An exposed β-strand edge poses a particular chemical problem: its backbone offers hydrogen bonds that a binder must win from water, while its side chains alternate between oily and charged. The target here, an acyl-CoA thioester hydrolase from Sphingomonadales, presents such an edge beside a helix and several loops. All structures and binding effects below are computed rather than measured, and the predictions may be mistaken.

Target sequence: MTLPDGFRFATELRVRFSEVDTQQVVFNPNYLIYADIALTEYLRAIGQPVTDPMSGDTANMYAVRSEVDFRASARFDDVLTLATRTERIGRSSFTVLIAMLRDAERIADVRMVYVNADPVARKGVPLPPRFVDQILAYETTPPERG

Starting binder: HAKLVVTVEFLDDGQYKLTVEYTGDDDDDDKDKDKKTVTVIFDPPDLRSAFREAIQEVIKAMKKFN

Here is the predicted structure of the unmutated complex.
């Protein structure tokens, strides 16, 4: 299988009954769950496995914006390829782009903006340099900076 | 095609403001659901929980759109 241009990483999942409506089509917000699964596996691949959610470089990173563009409907028992890359790296934030495919068909695109934050002050803090370095070392299409 | 935008905003009192915006497909024969917006205030126990609770609030909001 060929990934879309600019993507190095992908993972797969199969659509289950709990994710579909009575017409056996995925209920639209569940694509955000798929995006979270894709991010978790992507982080593992770049060297940031989430084995202890209370510690590590990503412990205080959370999504502040999610955009889902729905291009087609996924159905029960479909296998989706979740191609994932970092599109942009800012000071305290980064943007992940997830292209979701069934075979060659583009089902949805998800953009997630994550912020590294101080959990007490609830303010953005700089991304850990190690985390940024791991993204840059992994991606073959360089993320935008700024 | 249709689009869903979810934003989470930190409030000064420690709560979170979730805004869910759904825009239907213009070429779809969907009659009454071109654009819908719901705002929810919630207070998750920690930052990591905020995303998972936001997804549940999005699910609730999307069910109300129909």
């Amino acid at each position: 299988m060929t990934l879309p241009d600019g993507f190095r990483f992908a993972t797969e999942l199969r659509v289950r009954f709990s994710e579909v409506d009575t017409q056996q089509v995925v209920f639209n917000p569940n694509y955000l769950i798929y995006a979270d699964i894709a991010l978790t596996e992507y982080l593992r691949a770049i060297g940031q496995p989430v084995t202890d959610p209370m510690s590590g470089d990503t412990a205080n990173m959370y999504a502040v914006r999610s955009e889902v563009d729905f291009r087609a409907s996924a159905r029960f028992d479909d296998v989706l390829t979740l191609a994932t890359r970092t599109e942009r790296i800012g000071r305290s934030s980064f943007t992940v782009l997830i292209a979701m495919l069934r075979d060659a068909e583009r089902i949805a695109d998800v953009r997630m903006v994550y912020v590294n934050a101080d959990p007490v002050a609830r303010k953005g803090v700089p991304l850990p340099p190690r985390f940024v370095d791991q993204i840059l070392a992994y991606e073959t299409t360089p993320p935008e900076r700024g | 095609h249709a689009k869903l935008v979810v934003t989470v905003e930190f409030l000064d009192d420690g709560q979170y403001k979730l805004t869910v915006e759904y825009t239907g497909d213009d070429d779809d024969d969907d009659k009454d659901k071109d654009k819908k917006t719901v705002t929810v205030i919630f207070d998750p126990p920690d930052l990591r929980s905020a995303f998972r609770e936001a997804i549940q609030e999005v699910i609730k909001a999307m069910k109300k759109f129909n």

The 66-residue minibinder pairs its first strand with target residues Val64 to Phe70 and lays its helix against target Phe27, Pro29, Leu32 and Ile33. Each candidate mutates the incumbent, the best binder design so far, and is compared with it.

## Candidate 1: Lys3Glu and Leu4Gln

In the binder's first strand, Lys3 forms a salt bridge with target Glu67 and touches Asp69, while Leu4 rests against target Val68 and Phe70. Replacing both ranks far worse, and no reliable binding mode emerges. Glutamate would face two acids and glutamine a hydrophobic patch, so either could be responsible.

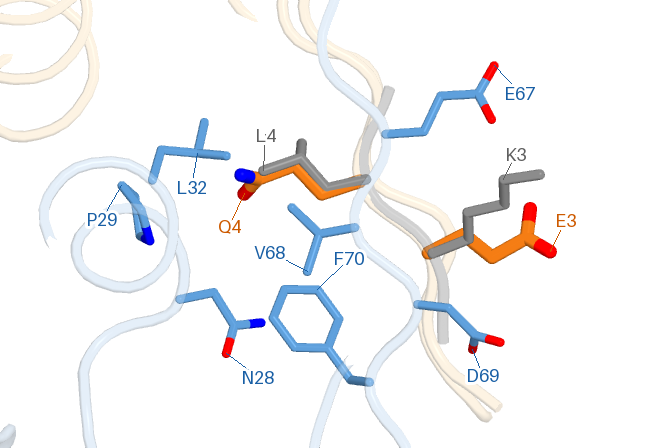
Lys3Glu and Leu4Gln near target Glu67, Val68, Asp69 and Phe70, with old side chains gray, new ones orange and target residues blue. Dashes in these pictures mark polar contacts in a single prediction; the description keeps to bonds found in a majority of the models.

## Candidate 2: Tyr16Gly and Tyr22Asn

Binder Tyr16, in the second strand, leans on target Arg122; binder Tyr22 only grazes target Asn28 and Phe70. This candidate is a much poorer predicted binder. Neither replacement keeps a steady target contact, and removing two aromatic rings may also undermine the binder's own fold.

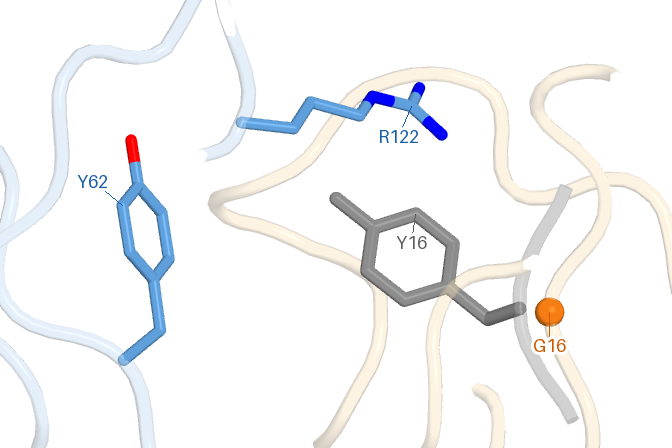
Tyr16Gly near target Tyr62 and Arg122.

## Candidate 3: Leu4Ala

This mutation trims the leucine that meets target Val68 and Phe70. It ranks worse. Alanine keeps the backbone hydrogen bond to Val68 and still touches Phe70, but loses the side-chain contact with Val68, suggesting that strand pairing needs hydrophobic support.

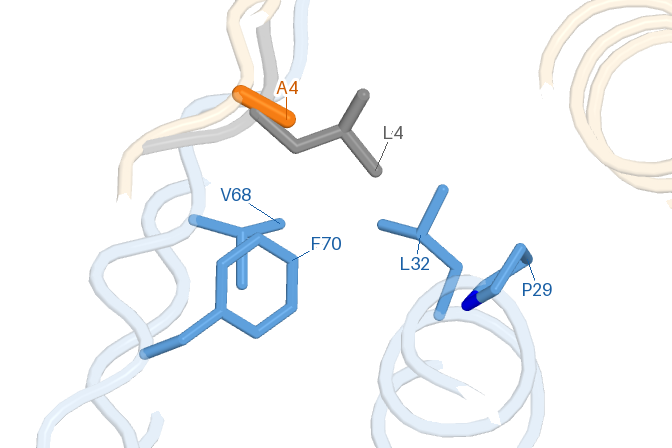
Leu4Ala beside target Pro29, Leu32, Val68 and Phe70.

## Candidate 4: Thr7Asp and Pro44Ala

Binder Thr7 lies against target Arg65, whereas Pro44, in a binder loop, has no stable target contact. The pair ranks better and becomes the incumbent. Asp7 adds a salt bridge to Arg65, the likeliest explanation, although Ala44, still without a target partner, could help through the fold.

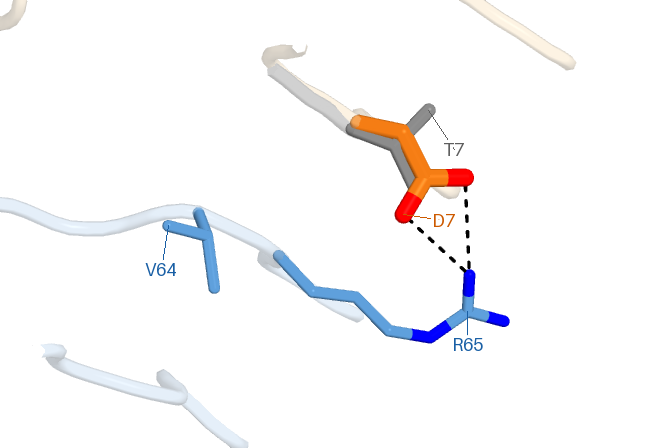
Thr7Asp beside target Val64 and Arg65.

## Candidate 5: Val6Thr and Met62Phe

Binder Val6 pairs through its backbone with target Ser66, and binder Met62, on the helix, covers target Phe27 and Pro29. The ranking is essentially unchanged, so the incumbent stays. Thr6 adds hydrogen bonds to Ser66, and the new phenylalanine also reaches target Asn28, yet together these bring no net gain.

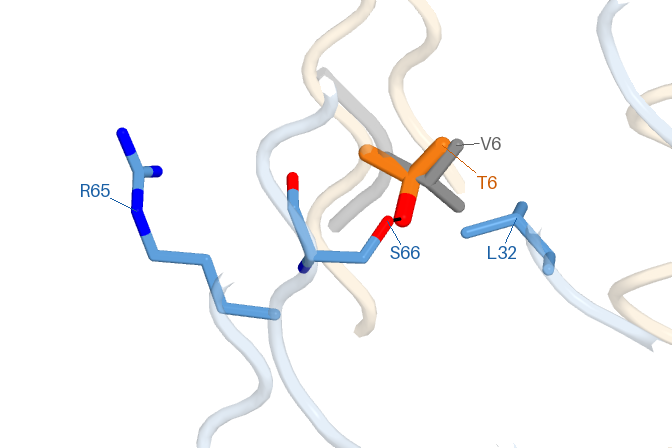
Val6Thr near target Leu32, Arg65 and Ser66.

## Candidate 6: Val6Gln

The valine opposite target Ser66 now becomes a longer, polar residue. The result is a poorer predicted binder. Gln6 retains the backbone pairing and touches Ser66, but binder Phe51 loses contact with target Asp36. Valine and threonine are both β-branched and favor strands, which may be what glutamine lacks.

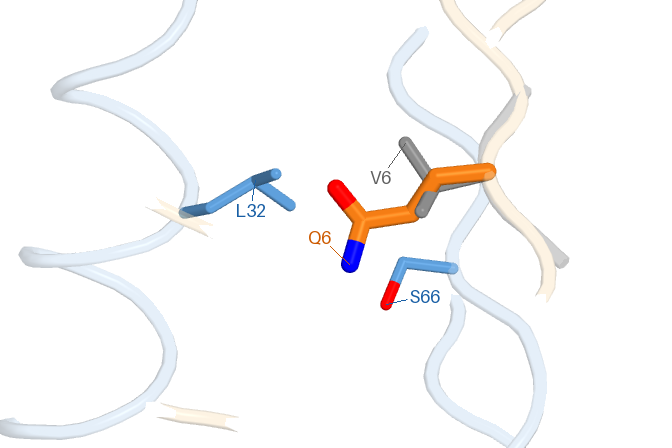
Val6Gln near target Leu32 and Ser66.

## Candidate 7: Leu4Asn

Asparagine is about the size of the leucine that contacts target Val68 and Phe70, but polar. The substitution ranks worse. Like alanine, it preserves the backbone bond and the Phe70 contact while giving up side-chain contact with Val68, so the position probably needs hydrophobicity as well as bulk.

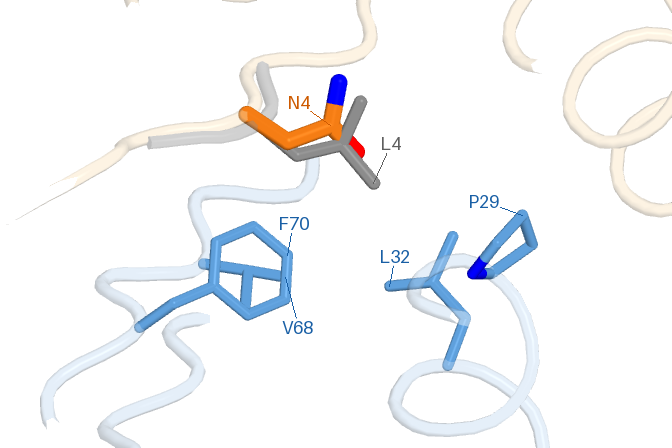
Leu4Asn beside target Pro29, Leu32, Val68 and Phe70.

## Candidate 8: Ala2Tyr and Val6Gln

Binder Ala2 touches target Phe70 and hydrogen-bonds to its backbone; Val6 pairs with target Ser66. Together the mutations rank far worse. Tyr2 keeps alanine's contacts, and Gln6 even adds a hydrogen bond to Ser66. Since Val6Gln alone costs less, tyrosine appears to add a penalty that the contacts do not explain.

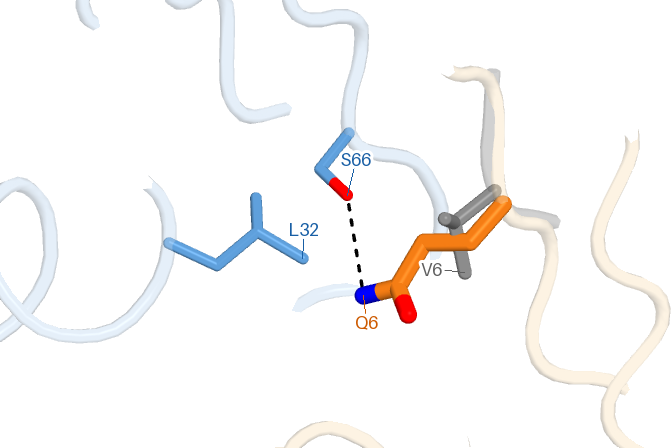
Val6Gln, from the double mutant, near target Leu32 and Ser66.

## Candidate 9: Lys3Gly and Leu4Pro

These mutations replace the lysine bridging to target Glu67 and the leucine paired with target Val68. A far poorer predicted binder results, and the model cannot place it convincingly. Glycine removes the charge and loosens the strand, while proline lacks the amide hydrogen used in pairing; both plausibly contribute.

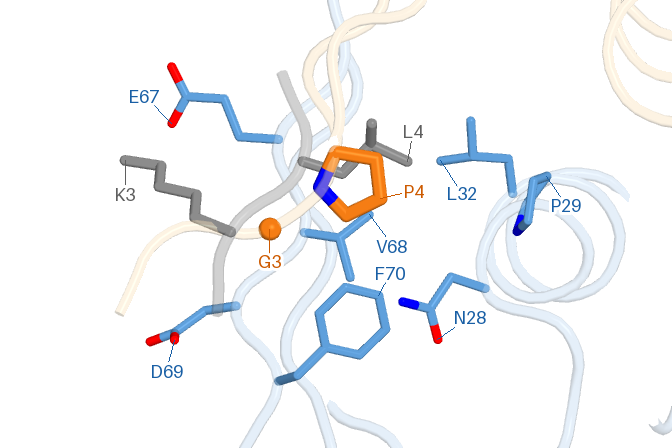
Lys3Gly and Leu4Pro near target Glu67, Val68, Asp69 and Phe70.

## Candidate 10: Val6Ala and Arg48Met

Binder Val6 pairs with target Ser66, and Arg48, on the binder's helix, brushes a region including target Pro53, Thr58 and Ala59. This combination ranks worse. Ala6 keeps its backbone bond and Met48 remains peripheral, but binder Lys3 loses its salt bridge to target Glu67. A less stable strand could explain this, though neither mutation is tested alone.

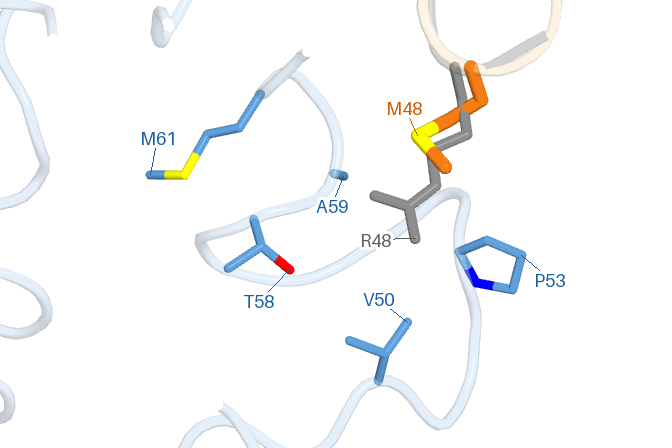
Arg48Met near target Val50, Pro53, Thr58, Ala59 and Met61.

## Candidate 11: Phe10Ala

Toward the end of the binder's first strand, Phe10 sits against target Arg122. Removing the ring gives a better predicted binder, the new incumbent. Ala10 still touches Arg122, which now also meets binder Tyr16 and hydrogen-bonds to the backbone of binder Gln15. Binder Leu47 gains contact with target Asn60. The smaller side chain may let this corner settle more closely.

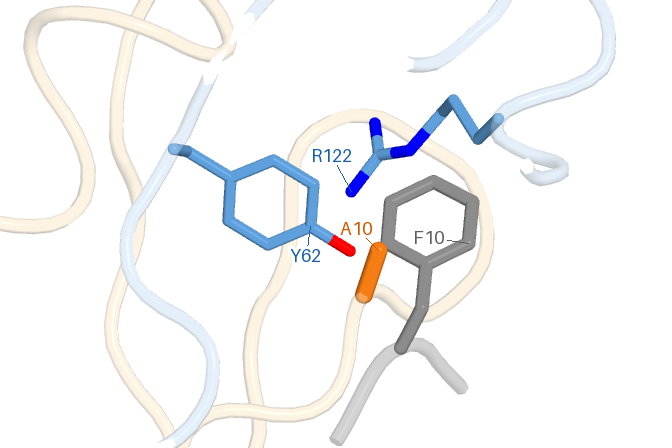
Phe10Ala near target Tyr62 and Arg122.

## Candidate 12: Ile59Arg

On the binder's helix, Ile59 lies against target Phe27 and Pro29. With arginine there, the design ranks worse. Arg59 keeps both contacts and hydrogen-bonds to target Asn30, but binder Leu4 loses its side-chain contact with target Val68, and binder Ala10 and Tyr16 lose theirs with Arg122. Accommodating a long, charged residue on this nonpolar patch may shift the whole binder.

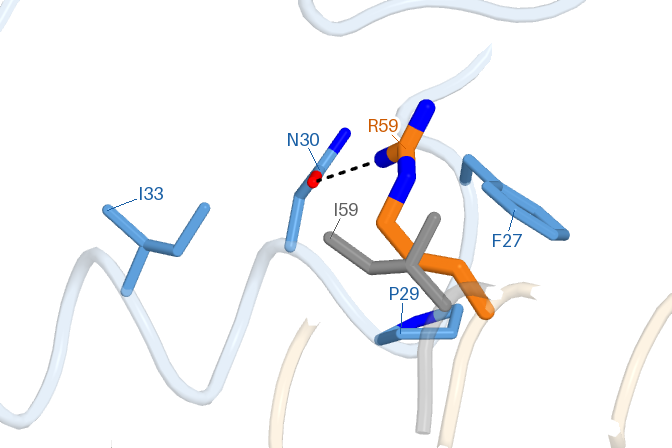
Ile59Arg beside target Phe27, Pro29, Asn30 and Ile33.

## Candidate 13: Leu47Val and Ile59Arg

Binder Leu47 nestles among target Asn60, Tyr62, Ala117 and Pro119, while Ile59 covers target Phe27 and Pro29. The double mutant ranks much worse. Arg59 again bonds to Asn30, but Val47 reaches only Tyr62. The drop exceeds that of Ile59Arg alone, suggesting that valine underfills this recess.

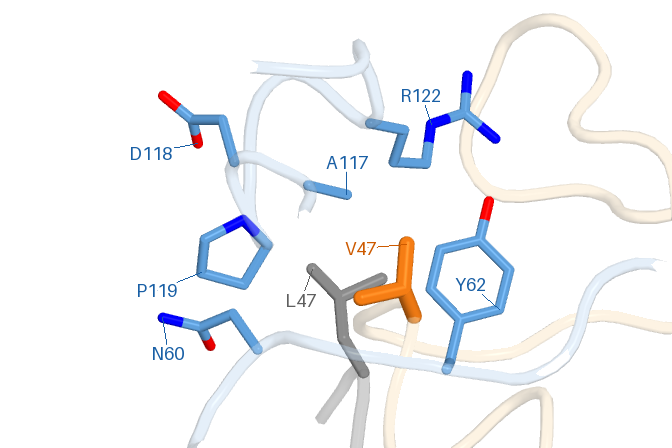
Leu47Val near target Asn60, Tyr62, Ala117 and Pro119.

## Candidate 14: Gly14Asp

Gly14, in a binder loop, makes only glancing contact with target Arg122. Aspartate leaves the ranking about level and is not carried forward. It does form a salt bridge with Arg122, but the cost of shedding water or losing glycine's backbone freedom may cancel the benefit.

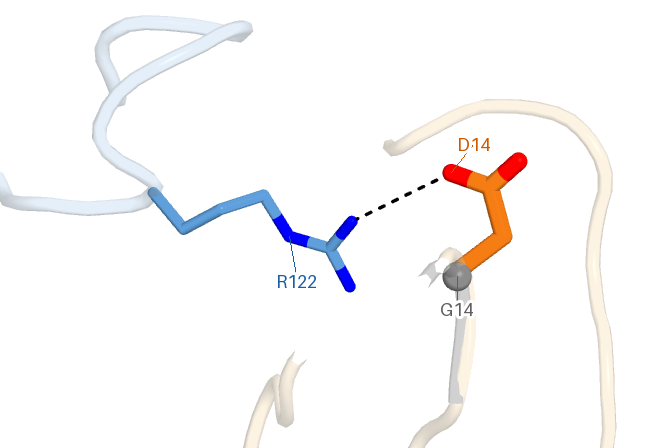
Gly14Asp beside target Arg122.

## Candidate 15: Leu47Ala

Here the leucine contacting target Asn60, Tyr62, Ala117 and Pro119 is shortened on its own. That makes a poorer predicted binder. Ala47 retains only Tyr62, and binder Ala10, Gln15 and Tyr16 lose their contacts with target Arg122. As with valine, insufficient reach is the likely problem.

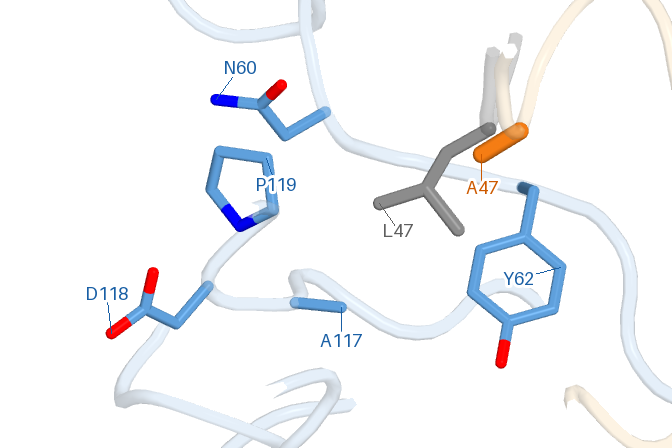
Leu47Ala near target Asn60, Tyr62, Ala117 and Pro119.

## Candidate 16: Lys3Arg and Ala10Lys

Binder Lys3 forms its salt bridge with target Glu67, and Ala10 touches target Arg122. This candidate ranks worse. Arg3 bridges to both Glu67 and Asp69 but approaches the like charge of target Arg65. Lys10 hydrogen-bonds to the backbone of target Pro119, while several binder contacts to Arg122 vanish despite a new salt bridge from binder Asp12. Repulsion at either position, or renewed bulk at 10, could be responsible.

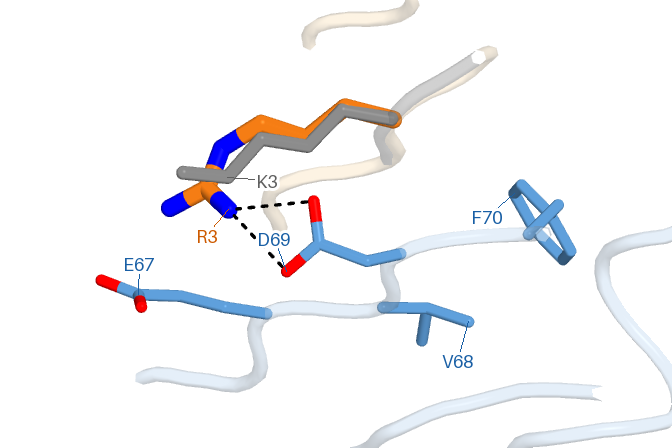
Lys3Arg near target Glu67, Val68, Asp69 and Phe70.

## Candidate 17: Val8Ile and Ile55Leu

Binder Val8 pairs with the backbone of target Val64, and Ile55, on the helix, contacts target Leu32 and Ile33. These conservative changes yield a poorer predicted binder. Ile8 preserves the pairing, but Leu55 has no lasting target contact, and binder Leu47 loses target Asn60 and Ala117. Altered branching at 55 is the likelier cause, though it is not isolated.

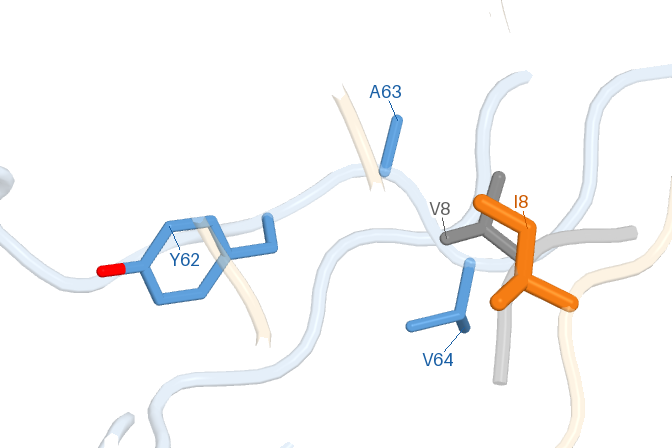
Val8Ile beside target Tyr62, Ala63 and Val64.

## What this target wants

The best design is candidate 11, carrying Thr7Asp, Phe10Ala and Pro44Ala. It ranks far better than the start, with a confidently predicted interface.

Final binder: HAKLVVDVEALDDGQYKLTVEYTGDDDDDDKDKDKKTVTVIFDAPDLRSAFREAIQEVIKAMKKFN

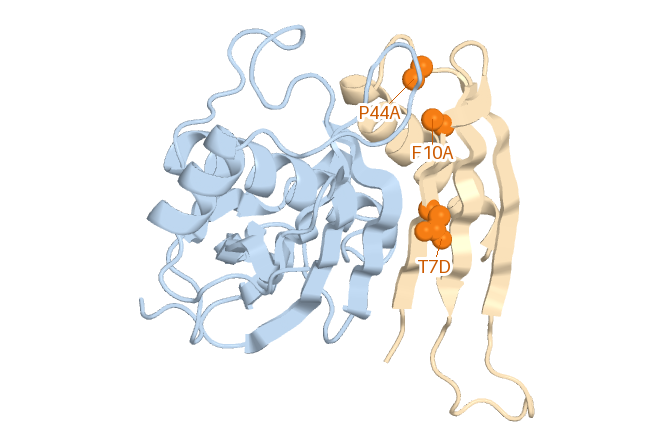
The final complex, with the target pale blue, the binder pale orange and side chains that differ from the start as orange spheres.

The predictions favor an unbroken strand pairing through binder positions 2, 4, 6 and 8. Along it they prefer a small residue at 2, hydrophobic leucine at 4 and a β-branched residue at 6. Complementary charges appear to help, with binder Lys3 facing target Glu67 and binder Asp7 facing target Arg65, although both are tested only in double mutants. At binder position 10, beside target Arg122, alanine is preferred to phenylalanine.

On the binder's helix, they favor leucine's reach at 47 and nonpolar isoleucine at 59, and probably isoleucine at 55 as well. Binder Phe51, never mutated, also contacts target Leu32, Ala63 and Met112.

The predictions argue against putting glycine and proline into the paired strand, stripping the second strand's tyrosines, and making positions 4 or 47 smaller or positions 4 or 59 polar. An added hydrogen bond or salt bridge is not enough to improve predicted binding, especially when it comes at the cost of hydrophobic fit.